# Shaping a minibinder against a VapC toxin

The target, a type II toxin-antitoxin system VapC family toxin from Hyphomicrobiales: MPRAVDTNIFVRFLVDDGSKHVALARRVFADGQVFVPVSVMLESEWVLRSNFGFKRDQICDAFERLLGVASITIQDDNTVENAVASCRRGLDFADALHLHSSDGCEVFYTFDDLFIRKAKRATSVPPVRRPPIPKHGKELERKQ

The starting binder, 80 residues long: NPLDPLDFDEKFEEAKKTLSKEGFKKWGAEYGEEIEREATKALREAVEAGKSEEEVARLKRRARAFASYFTRQVEAVLAE

Structure prediction before any mutation:
Amino acid sequence: MPRAVDTNIFVRFLVDDGSKHVALARRVFADGQVFVPVSVMLESEWVLRSNFGFKRDQICDAFERLLGVASITIQDDNTVENAVASCRRGLDFADALHLHSSDGCEVFYTFDDLFIRKAKRATSVPPVRRPPIPKHGKELERKQ
Amino acid sequence: NPLDPLDFDEKFEEAKKTLSKEGFKKWGAEYGEEIEREATKALREAVEAGKSEEEVARLKRRARAFASYFTRQVEAVLAE
């Protein structure tokens, strides 16, 4: 039966800062099957980048490594793998994860023009667009 | 276990530390062949054991992820 981990356990498994929490986290992973929620994957990327200064490719390498570990089950692992691939190509990991979690949707809406531009290279995802401007909205914008 | 990235990391660091660049390239090619053989064997055994389609698909994804990670790590060393 797998044991789930929170972000703090997962990050301490990935980052050896010399503390005894690192040793405890590593024992959790060594002792059997571990389940990692997809929300923990999302939060952990931010923590590694913002708090530990990891670069894009370092985080992508770490996540790709863990996707291959038989004793680790990552929730929605195929989606996470696709998000890692898009992240290597320049999408923010959060944007990539949201987009690849939206397979089967008609469209993915955002106000982020950079996201729209970078997402054009992703395959098997909905088109990424700004919400359309309604006719009444355009008419209102022109009125004084 | 050659399919376990955690075991790979230890062997990778030892090879990187102790082998010449030419020796490391050969080590990488030989280890890559072993990964392929063991992945094929594990997949065949899972099918023969009657594992579900989901379990088999997850094994395939793990093998793909590890192969990609392995190739990337080896190529980074050879490019230095």

The target site is mostly helical. It offers acids (Asp61, Glu64, Asp77, Glu81), bases (Arg65, Arg88) and an uncharged stretch from Leu67 to Ala70 that runs into a loop. The binder meets it with helices 1 and 3.

All structures and binding effects here are computed, not measured. Each round changes the baseline, the best design so far. Residues belong to the binder unless marked as the target's.

## Round 1: Asp9Gln, Arg62Met, Arg64Gln, Tyr69Leu

Compared with the baseline, does this version have improved binding?

Prediction: No, binding declines sharply.

No reliable bound arrangement emerges. In the baseline, Asp9 and Arg64 form salt bridges with target Arg65 and Glu81. Arg62 hydrogen-bonds to target Thr73 and the backbone of target Val69 and Ile72, while Tyr69 rests against target Asp61, Glu64 and Arg65. Three charges and a ring go together, so no single change can be blamed.

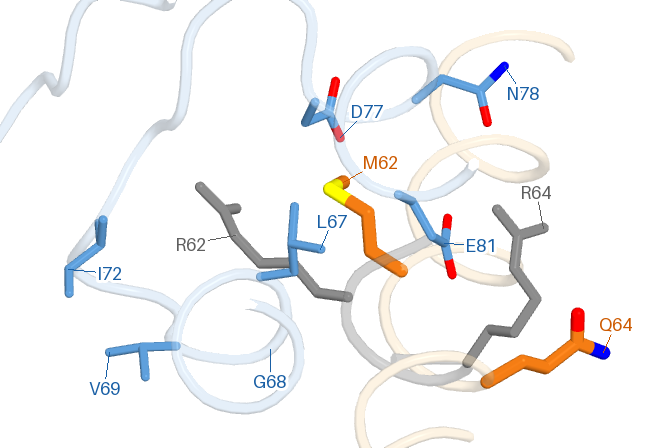
Arg62Met and Arg64Gln overlaid on the baseline pose near target Val69, Ile72 and Glu81, with old side chains gray, new ones orange and target residues blue. Only one of the repeated predictions is pictured each time, with dashes for its possible hydrogen bonds; some don't hold up in repeat predictions, and the text doesn't count them.

## Round 2: Leu3Lys, Asp9Gln, Ser68Thr, Gln73Lys

What do these changes mean for binding?

Prediction: Decline.

Gln9 loses the salt bridge to target Arg65. On helix 3, the hydrogen bonds from Ser68 to target Glu64 and from Gln73 to target Asp61 disappear. Loop residue 3 and Arg62 part from target Gly68. Leu6 gains contact with target Phe13, apparently too little to offset the polar losses.

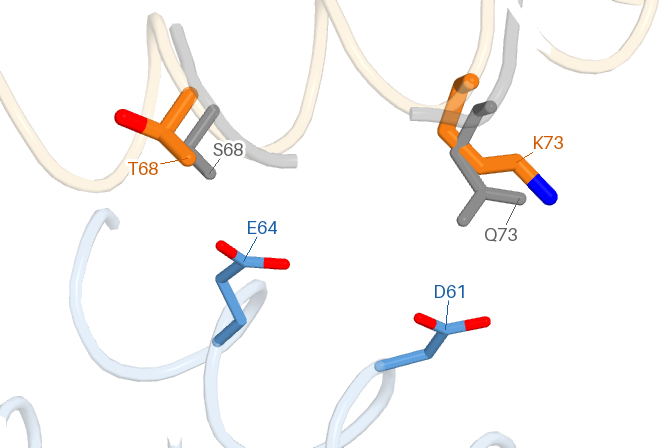
Ser68Thr and Gln73Lys beside target Asp61 and Glu64.

## Round 3: Arg58Lys

Does Arg58Lys make this a better binder?

Prediction: No, a much worse one.

Arg58, on helix 3, forms a salt bridge with target Asp77, whereas the shorter lysine only grazes that residue and target Thr73. Arg62 also loses its bond to the target Val69 backbone, and Tyr69 its packing on target Glu64. The cost may lie in this wider loosening rather than in the bridge alone.

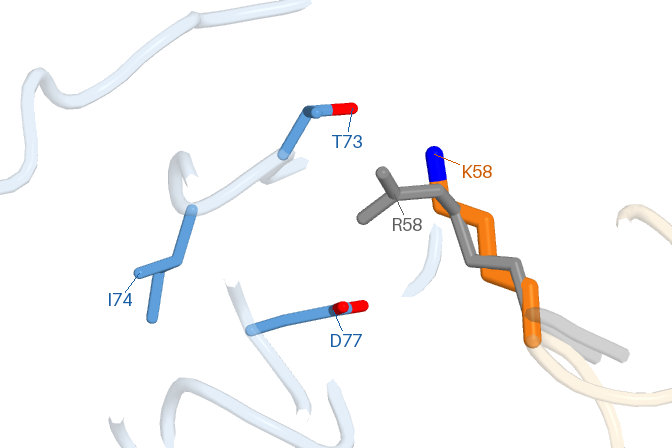
Arg58Lys near target Thr73 and Asp77.

## Round 4: Leu6Gln, Asp9Thr, Arg64Leu, Arg72Tyr

If the binder carried these changes, would binding get stronger?

Prediction: No, it would weaken greatly.

The model cannot place the binder with confidence. Leu6, which lies against target Val69, turns polar. Neutral side chains replace the salt-bridge partners of target Arg65, Glu81 and Glu64, plausibly removing too much charge pairing.

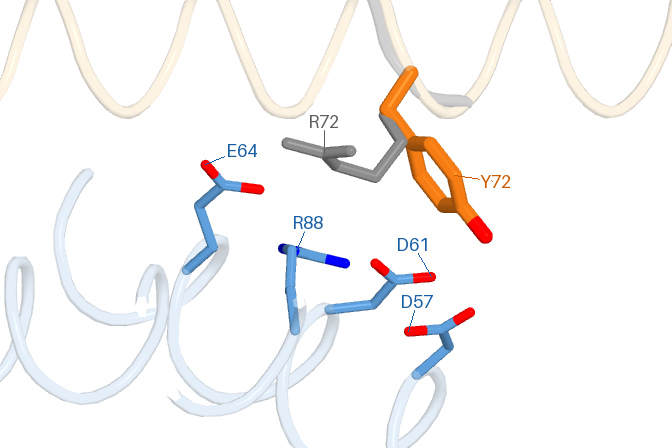
Arg72Tyr overlaid on the baseline pose near target Asp61, Glu64 and Arg88.

## Round 5: Pro5Tyr, Arg58Ser, Arg64Tyr, Ala65Asn

Is this variant expected to keep, gain or lose binding?

Prediction: Likely to lose a great deal.

Pro5 sits against target Gly68 and Val69, and Ala65 against target Leu67. Larger residues may crowd these spots, while the arginines that pair with target Asp77 and Glu81 are gone. With the pose uncertain, the cause stays open.

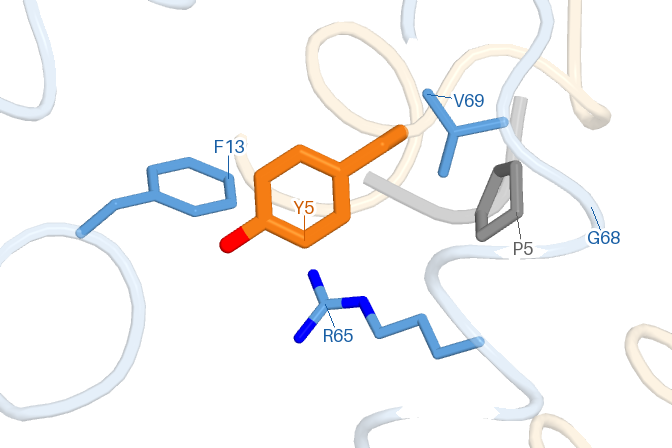
Pro5Tyr near target Phe13, Gly68 and Val69.

## Round 6: Arg72Lys

Is Arg72Lys an upgrade?

Prediction: No, a major downgrade.

Arg72, on helix 3, bridges to target Glu64 and packs against target Arg88 despite their like charges. Lysine keeps the charge, yet no dependable pose remains. Arginine's flat guanidinium group, which can both stack and donate several hydrogen bonds, may be what suits this spot.

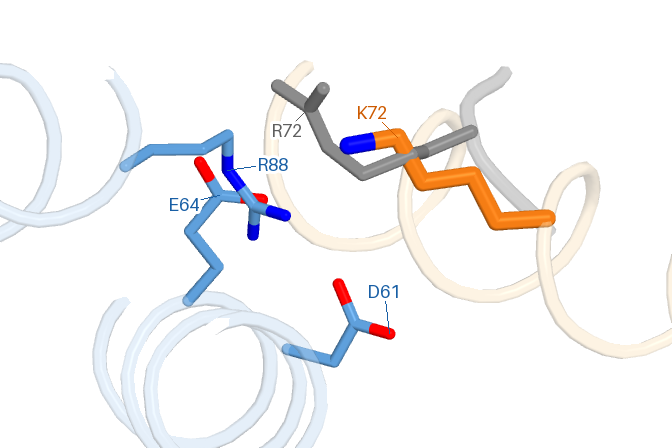
Arg72Lys among target Asp61, Glu64 and Arg88.

## Round 7: Tyr69Gln

Does the Tyr69Gln version improve on the baseline's binding?

Prediction: No, binding declines steeply.

Tyrosine lies across target Asp61, Glu64 and Arg65. Glutamine is polar like those residues, but the variant finds no convincing fit. A broad, rigid ring probably covers this helical surface better than a flexible amide.

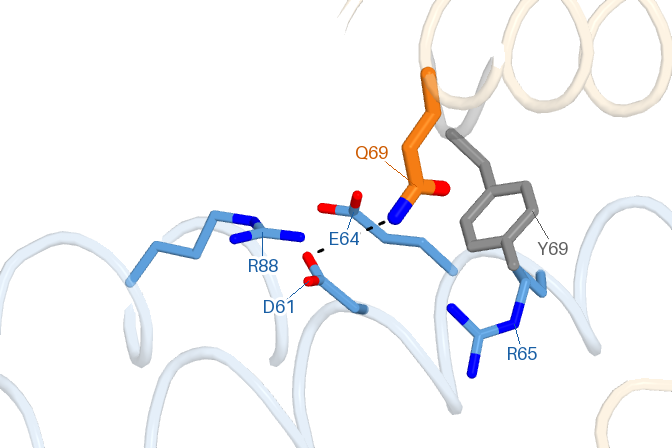
Tyr69Gln beside target Asp61, Glu64 and Arg65.

## Round 8: Phe66Asn

What is the binding consequence of Phe66Asn?

Prediction: None.

Both side chains merely brush target Gly68 from helix 3, suggesting that the ring adds little to the interface. The baseline keeps Phe66.

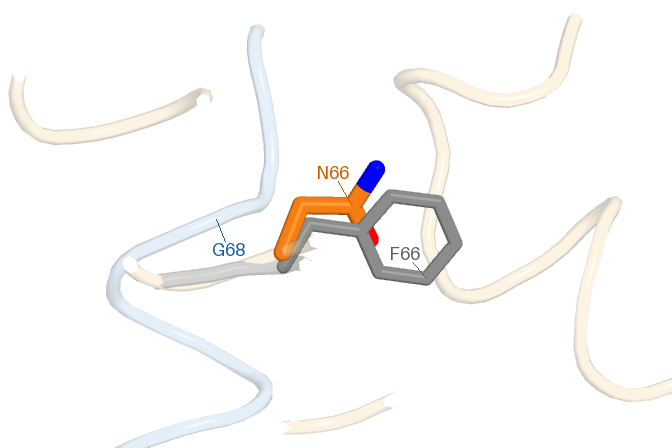
Phe66Asn near target Gly68.

## Round 9: Leu3Ala, Asp4Asn, Arg58Ala, Arg72Met

Do these changes make a better binder?

Prediction: No, a far worse one.

The binder's placement becomes uncertain. Loop residues 3 and 4 hardly touch the target in the baseline, so the likelier cause is losing the arginines that pair with target Asp77 and Glu64. Methionine is long but uncharged.

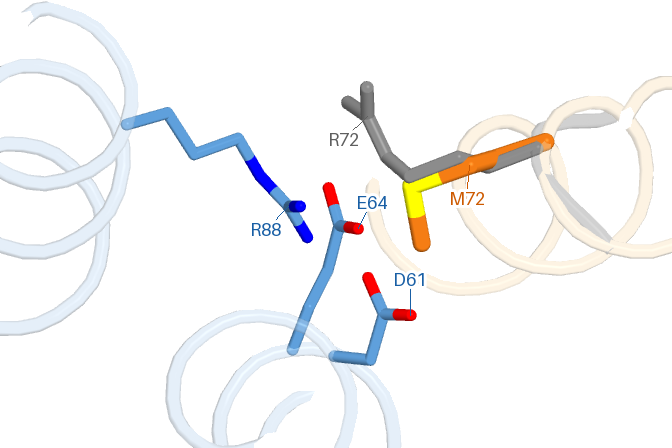
Arg72Met overlaid on the baseline pose near target Glu64 and Arg88.

## Round 10: Asp9Tyr, Arg61His, Tyr69Trp, Arg72Glu

Would binding get stronger with these changes?

Prediction: No, it would weaken severely.

No trustworthy complex results. Asp9's charge goes, the Arg61 bridge to target Asp77 is left to a shorter, largely neutral histidine, and Glu72 would face acidic target Glu64. Amid these changes, tryptophan at 69 cannot be judged separately.

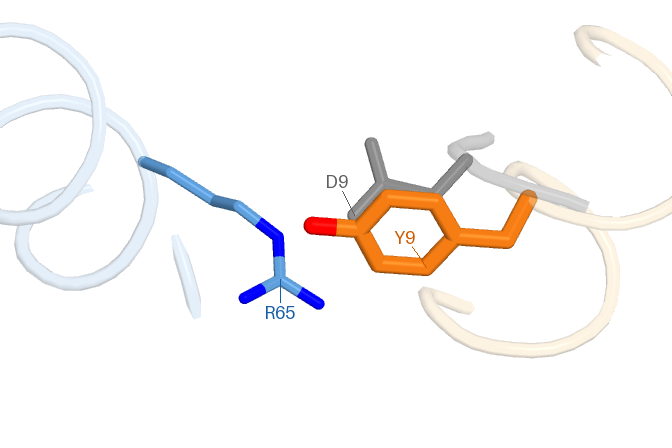
Asp9Tyr overlaid on the baseline pose beside target Arg65.

## Round 11: Ala65Val, Ser68Thr, Tyr69Ile, Arg72Thr

Should this variant keep, gain or lose binding?

Prediction: Likely to lose heavily.

The pose is again unresolved. All four new residues are beta-branched, which tends to disfavor a helix. Helix 3 also loses the ring and the arginine that meet target Glu64, so either shape or chemistry could be responsible.

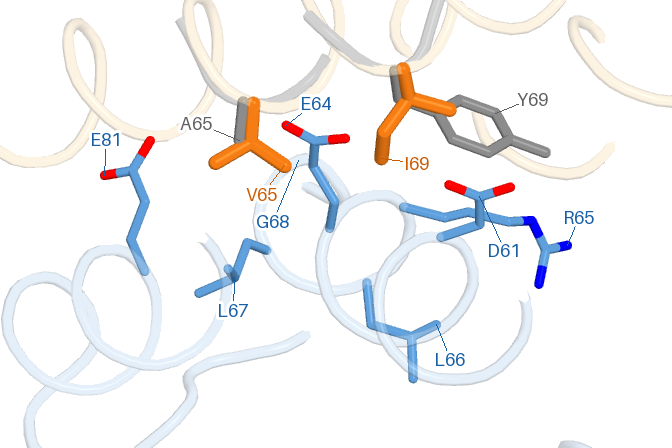
Ala65Val and Tyr69Ile overlaid on the baseline pose near target Glu64, Arg65 and Leu67.

## Round 12: Phe70His

Is Phe70His an upgrade?

Prediction: Yes, an upgrade.

Neither side chain at this helix 3 position holds a lasting contact with the target. Leu6 newly packs against target Arg65, so the effect may be indirect, perhaps through the seating of helix 1. His70 joins the baseline.

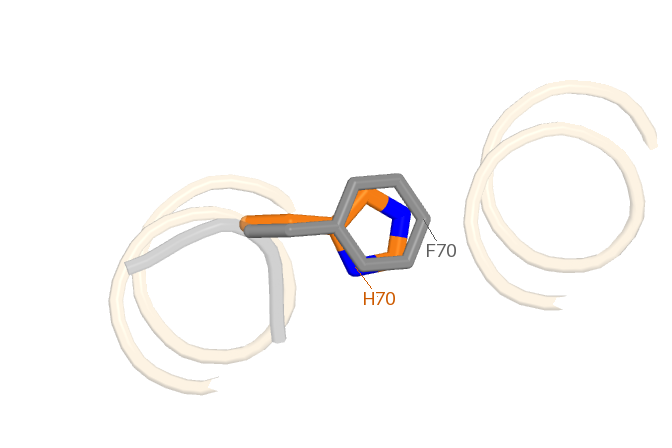
Phe70His, with no target residue close enough to draw.

## Round 13: Arg58Ala, Arg62Val, Ala65Arg, Gln73Leu

Does this version bind better than the new baseline?

Prediction: No, binding drops sharply.

Arg65 gains salt bridges to target Asp77 and Glu81 and a hydrogen bond to target Asn78. However, Ala58 and Leu73 lose touch with the target, and Val62 packs without arginine's hydrogen bonds. The binder shifts, and Pro5 and Leu6 shed contacts. Attractive new pairs evidently need not make up for losses elsewhere.

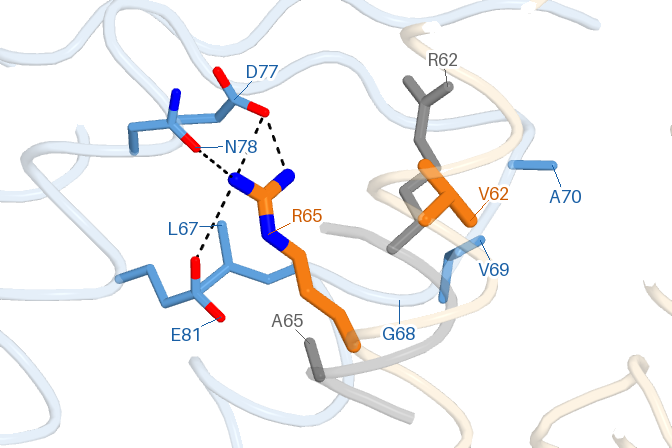
Arg62Val and Ala65Arg near target Val69, Asp77 and Glu81.

## Round 14: Arg61Lys, Arg64Met, Tyr69Leu, Gln73Asn

In brief, what happens to binding with these changes?

Prediction: Steep decline.

The model settles on no clear pose. The partners of target Asp77 and Asp61 get shorter, the partner of target Glu81 loses its charge, and the Tyr69 ring goes. Lost reach and coverage may add up.

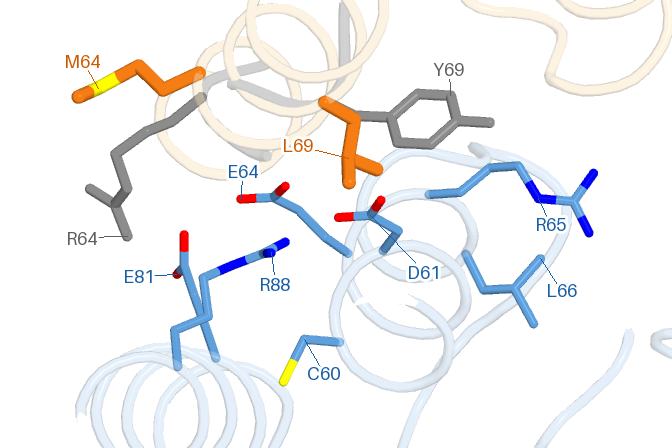
Tyr69Leu and Arg64Met overlaid on the baseline pose near target Glu64, Arg65 and Glu81.

## Round 15: Arg58Glu

Does Arg58Glu make this a better binder?

Prediction: No, a much worse one.

The salt bridge to target Asp77 gives way to two neighboring negative charges, which probably repel. Arg61 picks up contacts with target Leu67 and Glu81, but Arg62 loses its bond to target Thr73.

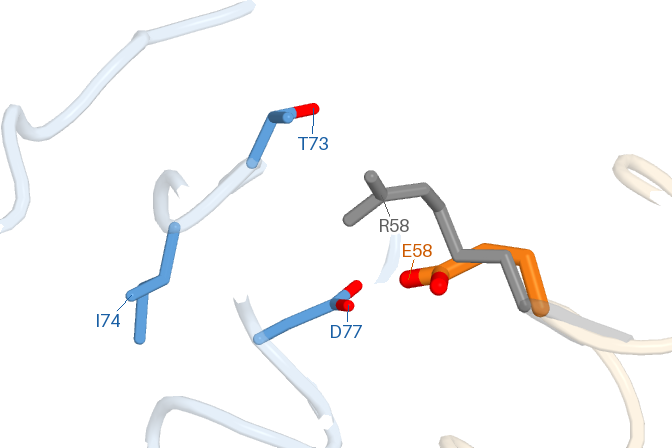
Arg58Glu beside target Thr73 and Asp77.

## Round 16: Arg62Leu

If the binder carried Arg62Leu, would binding get stronger?

Prediction: No, it would weaken greatly.

Leucine still packs against target Gly68 and Ala70, but its side chain cannot hydrogen-bond. Arg58 trades its salt bridge for a bond to the target Ala70 backbone. Pro5 and Asp9 gain packing on target Arg65, while Leu6 leaves target Val69. This broad rearrangement may matter as much as the missing bonds.

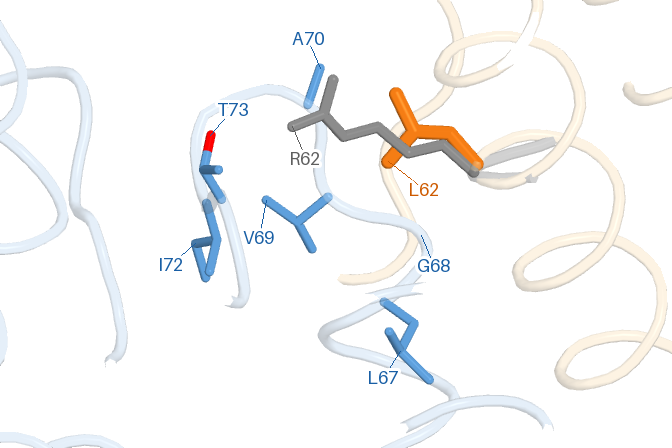
Arg62Leu near target Gly68, Ala70 and Thr73.

## Round 17: Arg61Asn, Arg64Asn, Ser68Asn, Tyr69Asn

Is this variant likely to keep, gain or lose binding?

Prediction: Likely to lose a great deal.

No credible docking remains. Short, neutral asparagines cannot replace the salt bridges to target Asp77 and Glu81 or match tyrosine's breadth, and the partner of target Glu64 at position 68 changes too. Polarity alone seems insufficient.

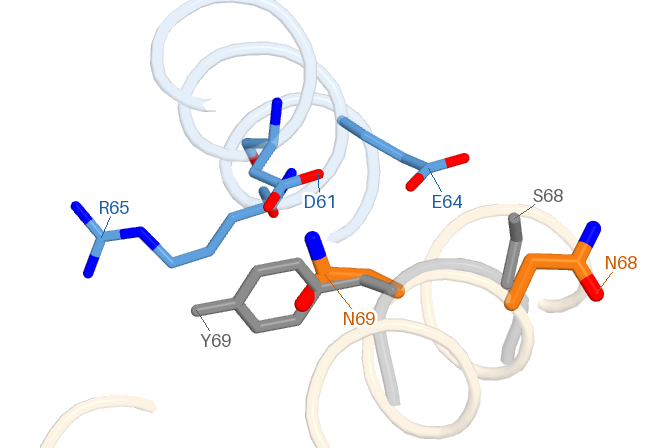
Tyr69Asn and Ser68Asn overlaid on the baseline pose near target Asp61, Glu64 and Arg65.

## Round 18: Glu30Ala

Is Glu30Ala an upgrade?

Prediction: No, more of a sidegrade.

Position 30, on helix 2, makes no persistent target contact with either residue, which fits the lack of effect. Glu30 stays.

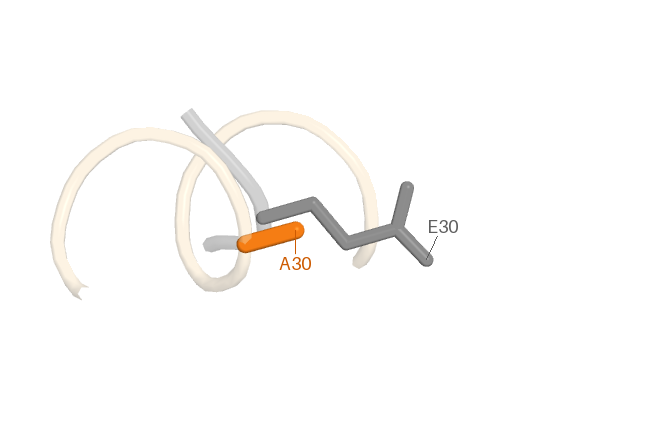
Glu30Ala, with no target residue within drawing range.

## Round 19: Val56Ile, Arg58Lys, Ala63Phe, Phe66Val

Compared with the baseline, does this version have improved binding?

Prediction: Yes, binding improves.

Val66 packs against target Gly68, which phenylalanine only brushed. Ile56 and Phe63, also on helix 3, stay clear of the target. Lys58 just grazes target Asp77, and Arg62 loses its hydrogen bonds, so the contacts do not fully explain the gain. Arg58Lys alone was costly in round 3, suggesting that its effect depends on the surrounding sequence. No single change earns the credit, and all four are carried forward.

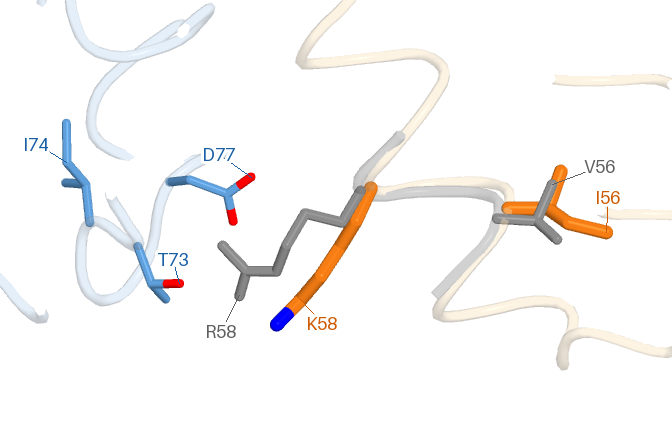
Arg58Lys and Val56Ile near target Thr73 and Asp77.

## The resulting design

The best design overall combines Phe70His with Val56Ile, Arg58Lys, Ala63Phe and Phe66Val. It is predicted to bind far better than the start, with a confidently modelled interface.

Its sequence: NPLDPLDFDEKFEEAKKTLSKEGFKKWGAEYGEEIEREATKALREAVEAGKSEEEIAKLKRRFRAVASYHTRQVEAVLAE

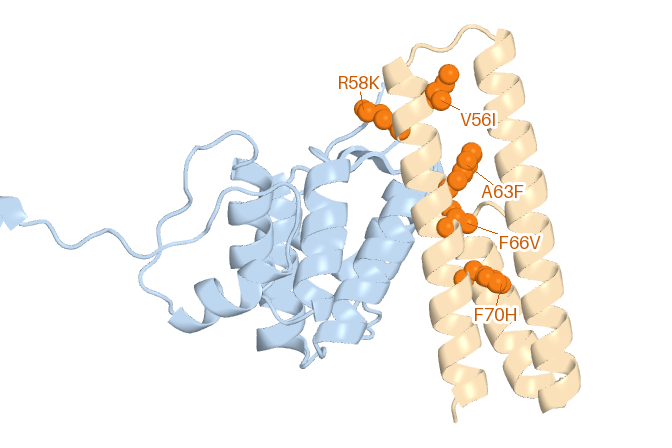
The final complex, with the target pale blue, the binder pale orange and side chains that differ from the start as orange spheres.

## What this target wants

The predictions favor arginines along helix 3 facing the target's acids: Arg61 to target Asp77, Arg64 to target Glu81, and Arg72 to target Asp61 and Glu64. Tyr69 supplies a broad ring, while Ser68 and Gln73 hydrogen-bond to target Glu64 and Asp61. Single changes support Arg62, Tyr69 and Arg72 most directly; positions 61, 64, 68 and 73 are only tested in combinations.

Over the target's uncharged stretch, the favored design packs compact Pro5, Leu6, Ala65 and Val66 alongside Arg62, and Asp9 pairs with target Arg65. The predicted gains come with changes at or beyond the interface's edge.

The predictions argue against an acid at 58, leucine at 62, glutamine at 69, lysine at 72, and removing several charge pairs at once. Lysine at 58 is favored only in the company of the other final changes.